Student: The target is the addiction module toxin RelE from Thermococcus.

Target sequence: MSFRVIIGKNAEKGIRNLPPAHLNRFAELVEALKINPVPVESFDVKKMRGSDRAYRVRLGSYRVLYTVHWDEDTVVILKVEPRERAYR

Starting nanobody sequence: QLQLVESGGGLVQAGGSMRLSCAASGFFIILFIGWHRQAPGKQRELVAKIFGGSTSYDDSVKGRFTISRDNTKNTVYLQMNSLKVEDTAVYYCAALGISGGDANWYWGQGTQVTVSS

Structure prediction before any mutation:
């Protein structure tokens, strides 16, 4: 079973702004999500509080927020953004 | 219309050189693009990839193959030097790209490379 990965409108700018190393890691994440929408074996995945279908993945200094729609075999990437602003 | 079009394959003697080309069109974002190959009776394997400022190669081709990109033509090349009989395979251009909000794999039709001893 494979999943379709949809890039949400709010995620597109974040993807374009990723540094090359993070973009490579993001591409690997997309491949993993197509096979397993919760790829804990290879990525730092956590379920978002207060949601039964939202997850986040840490990619170095960035995070990826996504939802899993099991009834449609679809993952929607909602946001790609810096993890935190503590260093500011 | 999304397209990956390979060219440049053919017959070459061992020790020789060959350059493959892959022209990509219709993509919103290319997450990565590269070359895979499939020898008779074997599984398709990644040979080389490029995106952003990074390149990566399979160990069997390091030092002999070079992947490069011409951004003005949105074309990716695979320069193959010091070719060996074991490099004989169908070579596919492949891209993980975004089009119409969908992130998916796209493949060219393949180009045959045959290395004779």
């Amino acid at each position: 079973m494979s999943f379709r990965v949809i890039i949400g409108k709010n995620a597109e700018k974040g993807i374009r702004n990723l540094p090359p190393a993070h973009l490579n890691r993001f591409a690997e994440l997309v491949e993993a999500l197509k096979i397993n929408p919760v790829p804990v074996e290879s990525f730092d995945v956590k379920k978002m509080r207060g949601s039964d279908r939202a997850y986040r993945v840490r990619l170095g200094s960035y995070r990826v927020l996504y939802t899993v729609h099991w009834d449609e075999d679809t993952v929607v990437i909602l946001k790609v953004e810096p993890r935190e602003r503590a260093y500011r | 219309q999304l397209q990956l079009v390979e060219s440049g394959g053919g017959l070459v003697q061992a020790g020789g050189s060959m350059r493959l080309s892959c022209a990509a069109s219709g993509f919103f974002i290319i997450l990565f693009i590269g070359w895979h190959r499939q020898a008779p009776g074997k599984q398709r394997e990644l040979v080389a990839k490029i995106f952003g400022g990074s390149t990566s190669y399979d160990d069997s081709v390091k030092g002999r193959f070079t992947i490069s990109r011409d951004n003005t033509k949105n074309t990716v090349y695979l320069q193959m030097n010091s070719l060996k009989v074991e490099d004989t395979a169908v070579y596919y251009c492949a891209a993980l790209g975004i089009s119409g909000g969908d992130a998916n794999w796209y493949w060219g039709q393949g180009t045959q490379v045959t290395v004779s001893s």

Tutor: None of these binders has been made or assayed, so all structures and binding effects are predictions.

Student: Numbering each chain sequentially, the first candidate carries D102S in the nanobody's CDR3. What happens?

Tutor: The mutation is predicted to be harmless but brings no gain, so the starting design remains the incumbent. Asp102 only grazes the target's strand at Arg4, Val5 and Ile6, and serine similarly brushes Val5, Ile6 and Ile7. Neither side chain seems to contribute much here.

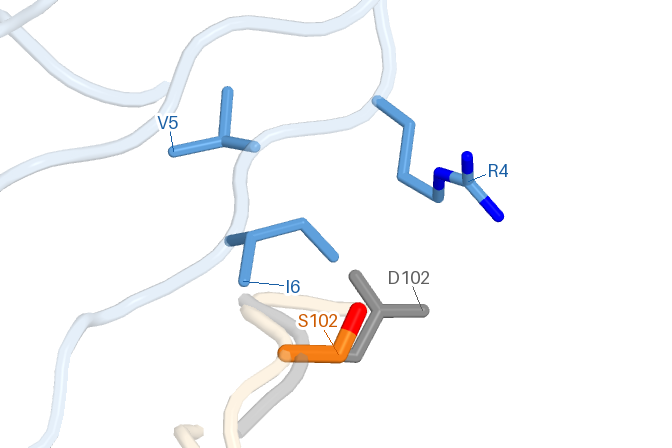
D102S beside target Arg4, Val5 and Ile6, with the old side chain in gray, the new one in orange and target residues in blue. Throughout, dashed lines are the polar contacts of just the one model drawn; the discussion ignores those that don't recur across predictions.

Student: What about I29F, in CDR1?

Tutor: Predicted binding is weaker. Ile29 rests against Ile15 and Arg16 on a target helix, whereas the phenylalanine candidate has no reliable bound position. The ring may be too bulky for that spot.

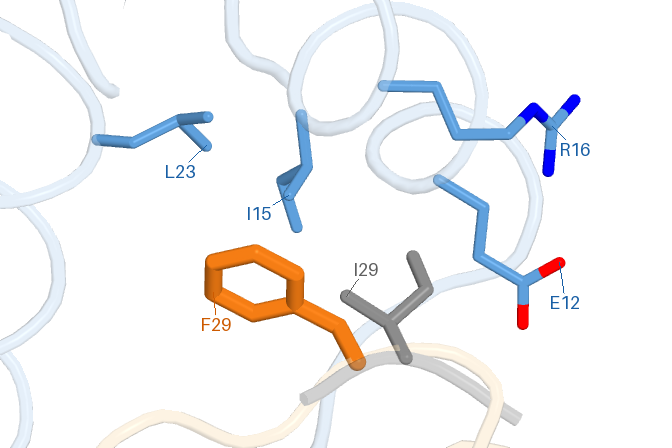
I29F with target Glu12, Ile15, Arg16 and Leu23.

Student: And W105N, in CDR3?

Tutor: This candidate is less likely to bind, by the model. Trp105 lies against the target's Glu31 and hydrogen-bonds to it. With asparagine the docking becomes uncertain, perhaps because a short amide lacks the ring's reach and surface.

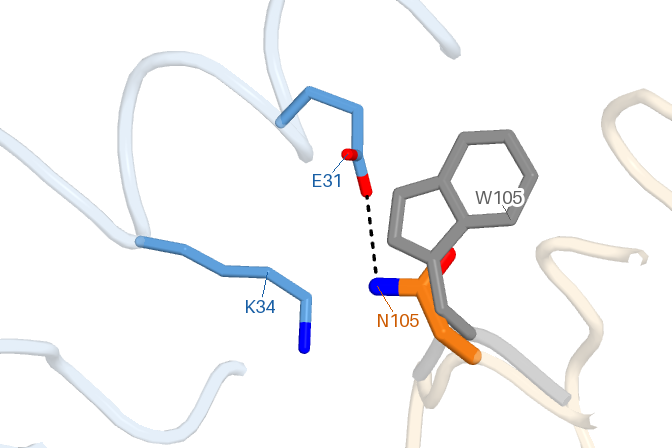
W105N with target Glu31 and Lys34.

Student: Back at position 29, how does I29S fare?

Tutor: It is predicted to impair binding. Serine removes most of the hydrocarbon that meets the target's Ile15 and Arg16, and the model cannot settle on a complex. Together with the phenylalanine result, this suggests a need for a medium-sized hydrophobic side chain.

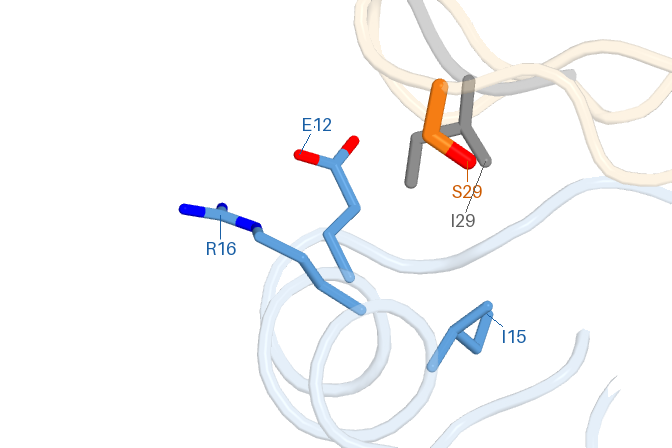
I29S with target Glu12, Ile15 and Arg16.

Student: What does A103Y do in CDR3?

Tutor: It weakens predicted binding. Ala103 nestles against the target's Val5 and Ile7, while its backbone hydrogen-bonds to Lys34 and to the backbone of Val5. The tyrosine candidate cannot be placed with confidence; a backbone held so close probably leaves little room for a ring.

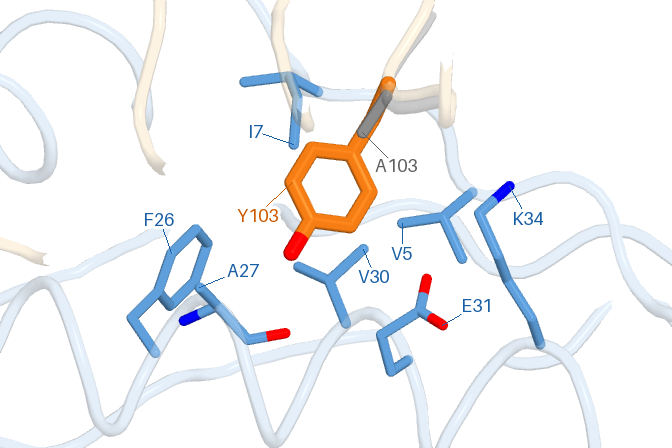
A103Y laid onto the earlier design's pose, with target residues including Val5, Ile7, Val30 and Lys34.

Student: And G101D, in the same loop?

Tutor: That is predicted to be harmful. Gly101 forms a main-chain hydrogen bond with the backbone of the target's Ile7, and no dependable arrangement emerges with aspartate. Adding a side chain may disturb the loop's pairing with the target strand.

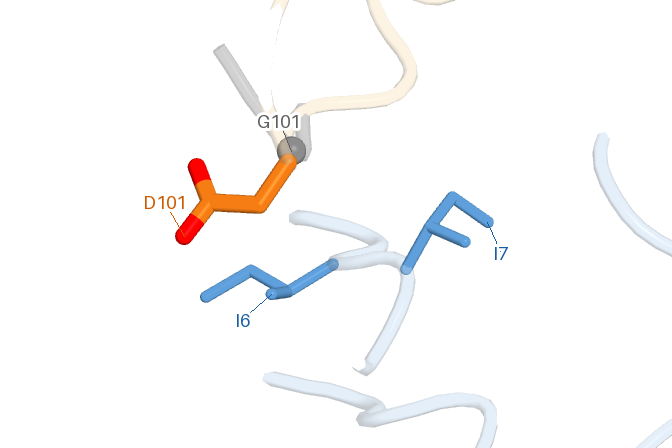
G101D with target Ile6 and Ile7.

Student: Moving to CDR2, what comes of F51T?

Tutor: Predicted binding is far stronger, and this candidate becomes the incumbent. Phe51 simply leans on the target's Asn24. Threonine keeps that contact, adds a hydrogen bond to Asn24 and also touches the neighboring Leu23. Its hydroxyl and methyl groups plausibly suit this mixed polar and nonpolar patch. Elsewhere, the binder's Phe32 gains contact with target Glu31, while Trp105 loses its hydrogen bond to that glutamate.

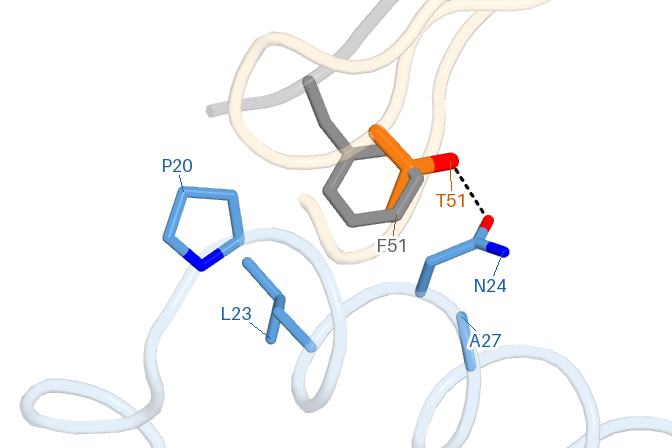
F51T with target Pro20, Leu23, Asn24 and Ala27.

Student: With Thr51 carried forward, what does G101T do?

Tutor: The candidate is much less likely to bind, by the model. The backbone hydrogen bond to the target's Ile7 survives, so the contacts do not explain the drop. Since both aspartate and threonine do poorly, the loop may depend on glycine's small size or conformational freedom.

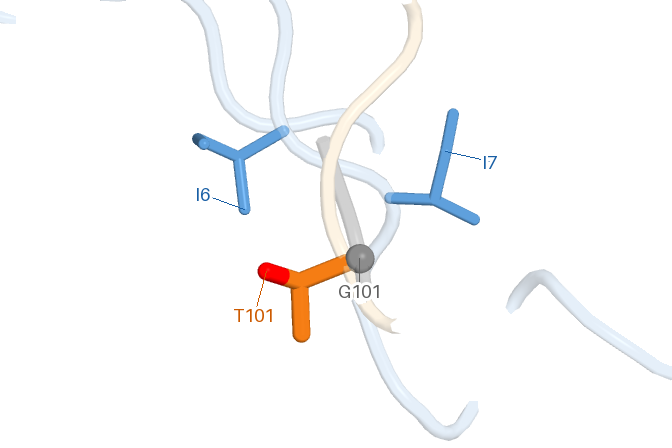
G101T with target Ile6 and Ile7.

Student: How about N104L, further along CDR3?

Tutor: Predicted binding is weaker than the incumbent's. Asparagine and leucine both only skim the target's Lys34, which leaves the cause unclear. A polar amide may simply be more comfortable beside that charge.

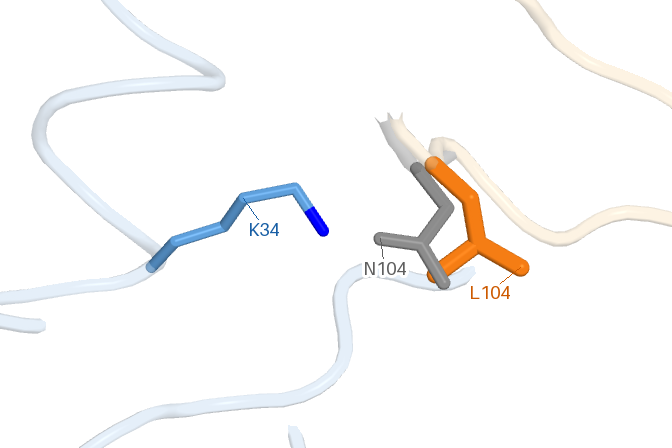
N104L with target Lys34.

Student: The next candidate combines F32V in CDR1 with W105H in CDR3. What is the result?

Tutor: The modelled interface improves, and both mutations join Thr51 in the incumbent. Phe32 sits against the target's Ala27 and Glu31, while valine scarcely reaches Ala27. Where Trp105 only rests on Glu31, histidine hydrogen-bonds to it and lies against target Lys34. The binder's Leu96 also gains contact with Glu31. A compact polar ring may suit these charged neighbors, but the mutations arrive together, so neither can take the credit alone.

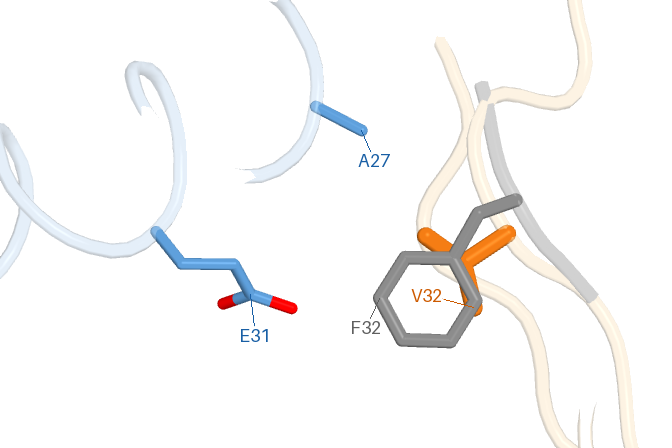
F32V with target Ala27 and Glu31.

Student: What happens with L96K, in CDR3?

Tutor: It is predicted to impair binding severely. Leu96 fits against Val30 and Glu31 on a target helix, and the lysine candidate has no trustworthy placement. Although the glutamate could offer a charge partner, burying lysine's charge beside valine probably costs more than it returns.

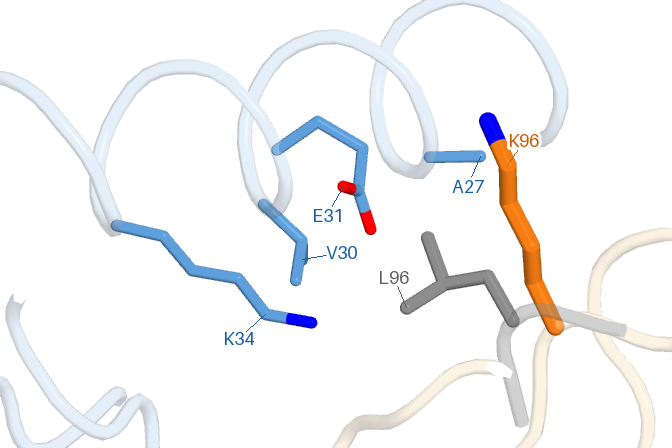
L96K with target Ala27, Val30, Glu31 and Lys34.

Student: And H105K?

Tutor: The modelled interface deteriorates sharply. Histidine's hydrogen bond to target Glu31 and its contact with Lys34 both disappear, and the new lysine makes no lasting contact. Its flexibility, or repulsion from Lys34, may be responsible. Considering the earlier asparagine too, this position seems to prefer a ring that can donate a hydrogen bond.

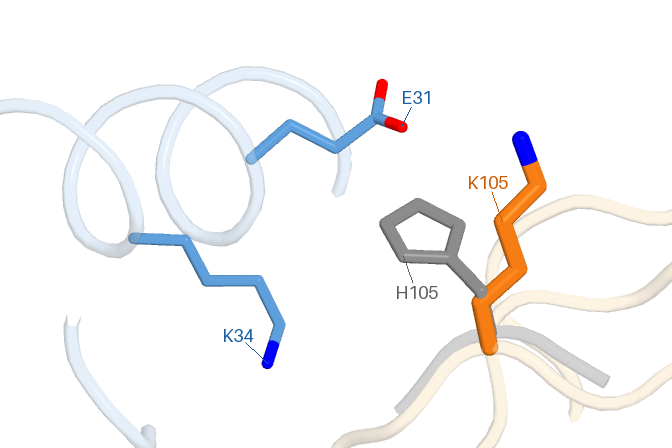
H105K with target Glu31 and Lys34.

Student: In CDR1, how does F28S compare?

Tutor: It is predicted to be helpful, and the incumbent takes it on. Phe28 lies across the target's Glu12 and Arg16. Serine instead hydrogen-bonds to Glu12 and, through its backbone, to Arg16, while the binder's Ile29 gains contact with Glu12. These charged residues appear better served by a small polar partner than by a nonpolar ring.

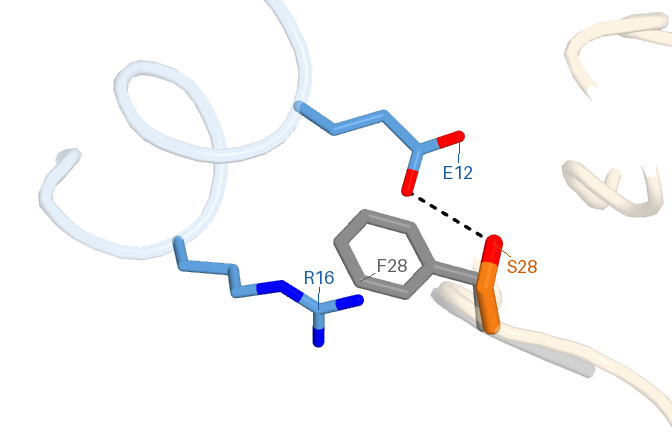
F28S with target Glu12 and Arg16.

Student: What does A103L do in that background?

Tutor: Predicted binding weakens. Leucine retains alanine's backbone hydrogen bonds and its contacts with target Val5 and Ile7, and it reaches Val30 as well. However, the binder's Leu96 loses its own contact with Val30, so the two leucines may compete for space. As with tyrosine, extra bulk seems unwelcome.

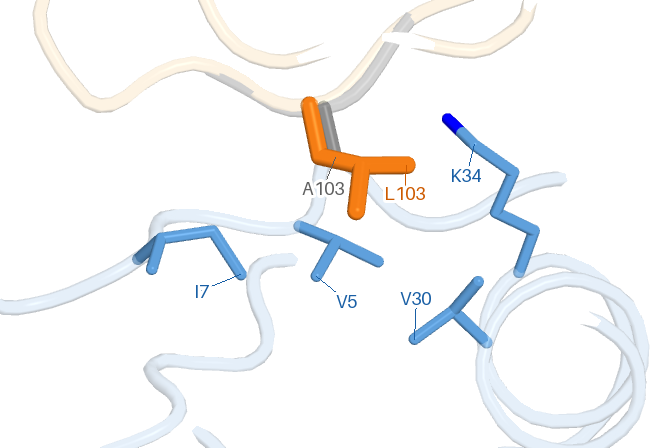
A103L with target Val5, Ile7, Val30 and Lys34.

Student: And S54T, in CDR2?

Tutor: Predicted binding is about the same, so the incumbent keeps serine. Ser54 hydrogen-bonds to the target's Asn24, whereas threonine has no persistent contact. That bond apparently contributes little.

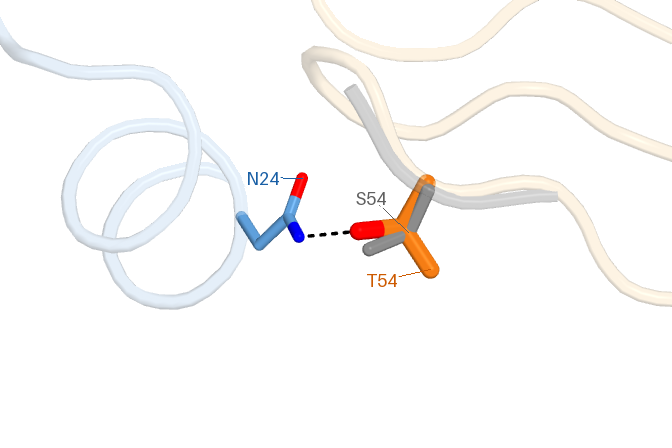
S54T with target Asn24.

Student: What about L31F, in CDR1?

Tutor: By the model, this candidate is less likely to bind. Leu31 meets the target's Phe26, and phenylalanine extends that to Ile15, Leu23 and Ala27. The binder's Leu96 and Ile98 also pick up target Ala27 and Glu12, respectively. The added contacts do not account for the decline, though fitting the ring might introduce strain.

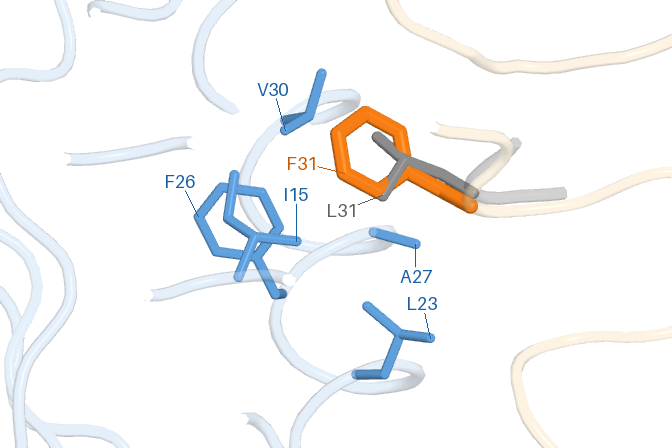
L31F with target Ile15, Leu23, Phe26, Ala27 and Val30.

Student: Which design comes out best overall?

Tutor: The one carrying F28S, F32V, F51T and W105H. Its predicted binding is far stronger than the starting design's, and its interface is modelled with confidence.

Final sequence: QLQLVESGGGLVQAGGSMRLSCAASGFSIILVIGWHRQAPGKQRELVAKITGGSTSYDDSVKGRFTISRDNTKNTVYLQMNSLKVEDTAVYYCAALGISGGDANHYWGQGTQVTVSS

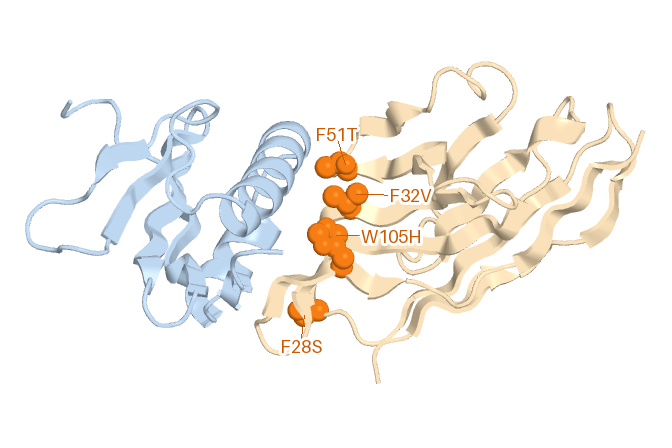
The whole final complex, with the target in pale blue, the binder in pale orange and the side chains that differ from the start as orange spheres.

Student: So what does this target want from a binder?

Tutor: The predictions favor a CDR3 that pairs backbone to backbone with the target's strand, through binder Gly101 to target Ile7 and binder Ala103 to target Val5. Both positions do best when small. Around them, the model prefers aliphatic side chains: Ile29 against target Glu12, Ile15 and Arg16, Leu31 against Phe26, and Leu96 against Val30 and Glu31. The binder's Ile98 covers target Ile7, though no candidate varies it.

For the polar parts of the target's helices, the predictions favor compact polar partners: Ser28 by target Glu12 and Arg16, Thr51 by Asn24, Asn104 by Lys34, and His105, accompanied by Val32, by Glu31. Thr51 still touches Asn24 in the final model, although the hydrogen bond there comes from Ser54. Positions 54 and 102 each tolerate the one replacement tried, even if Asp102 ends up in a salt bridge with target Arg4.

The predictions argue against enlarging binder positions 31, 101 or 103, replacing Ile29 with a ring or a small polar residue, putting leucine at 104, or dropping the ring at 105. They also discourage lysine at 96 or 105, despite the target glutamate nearby.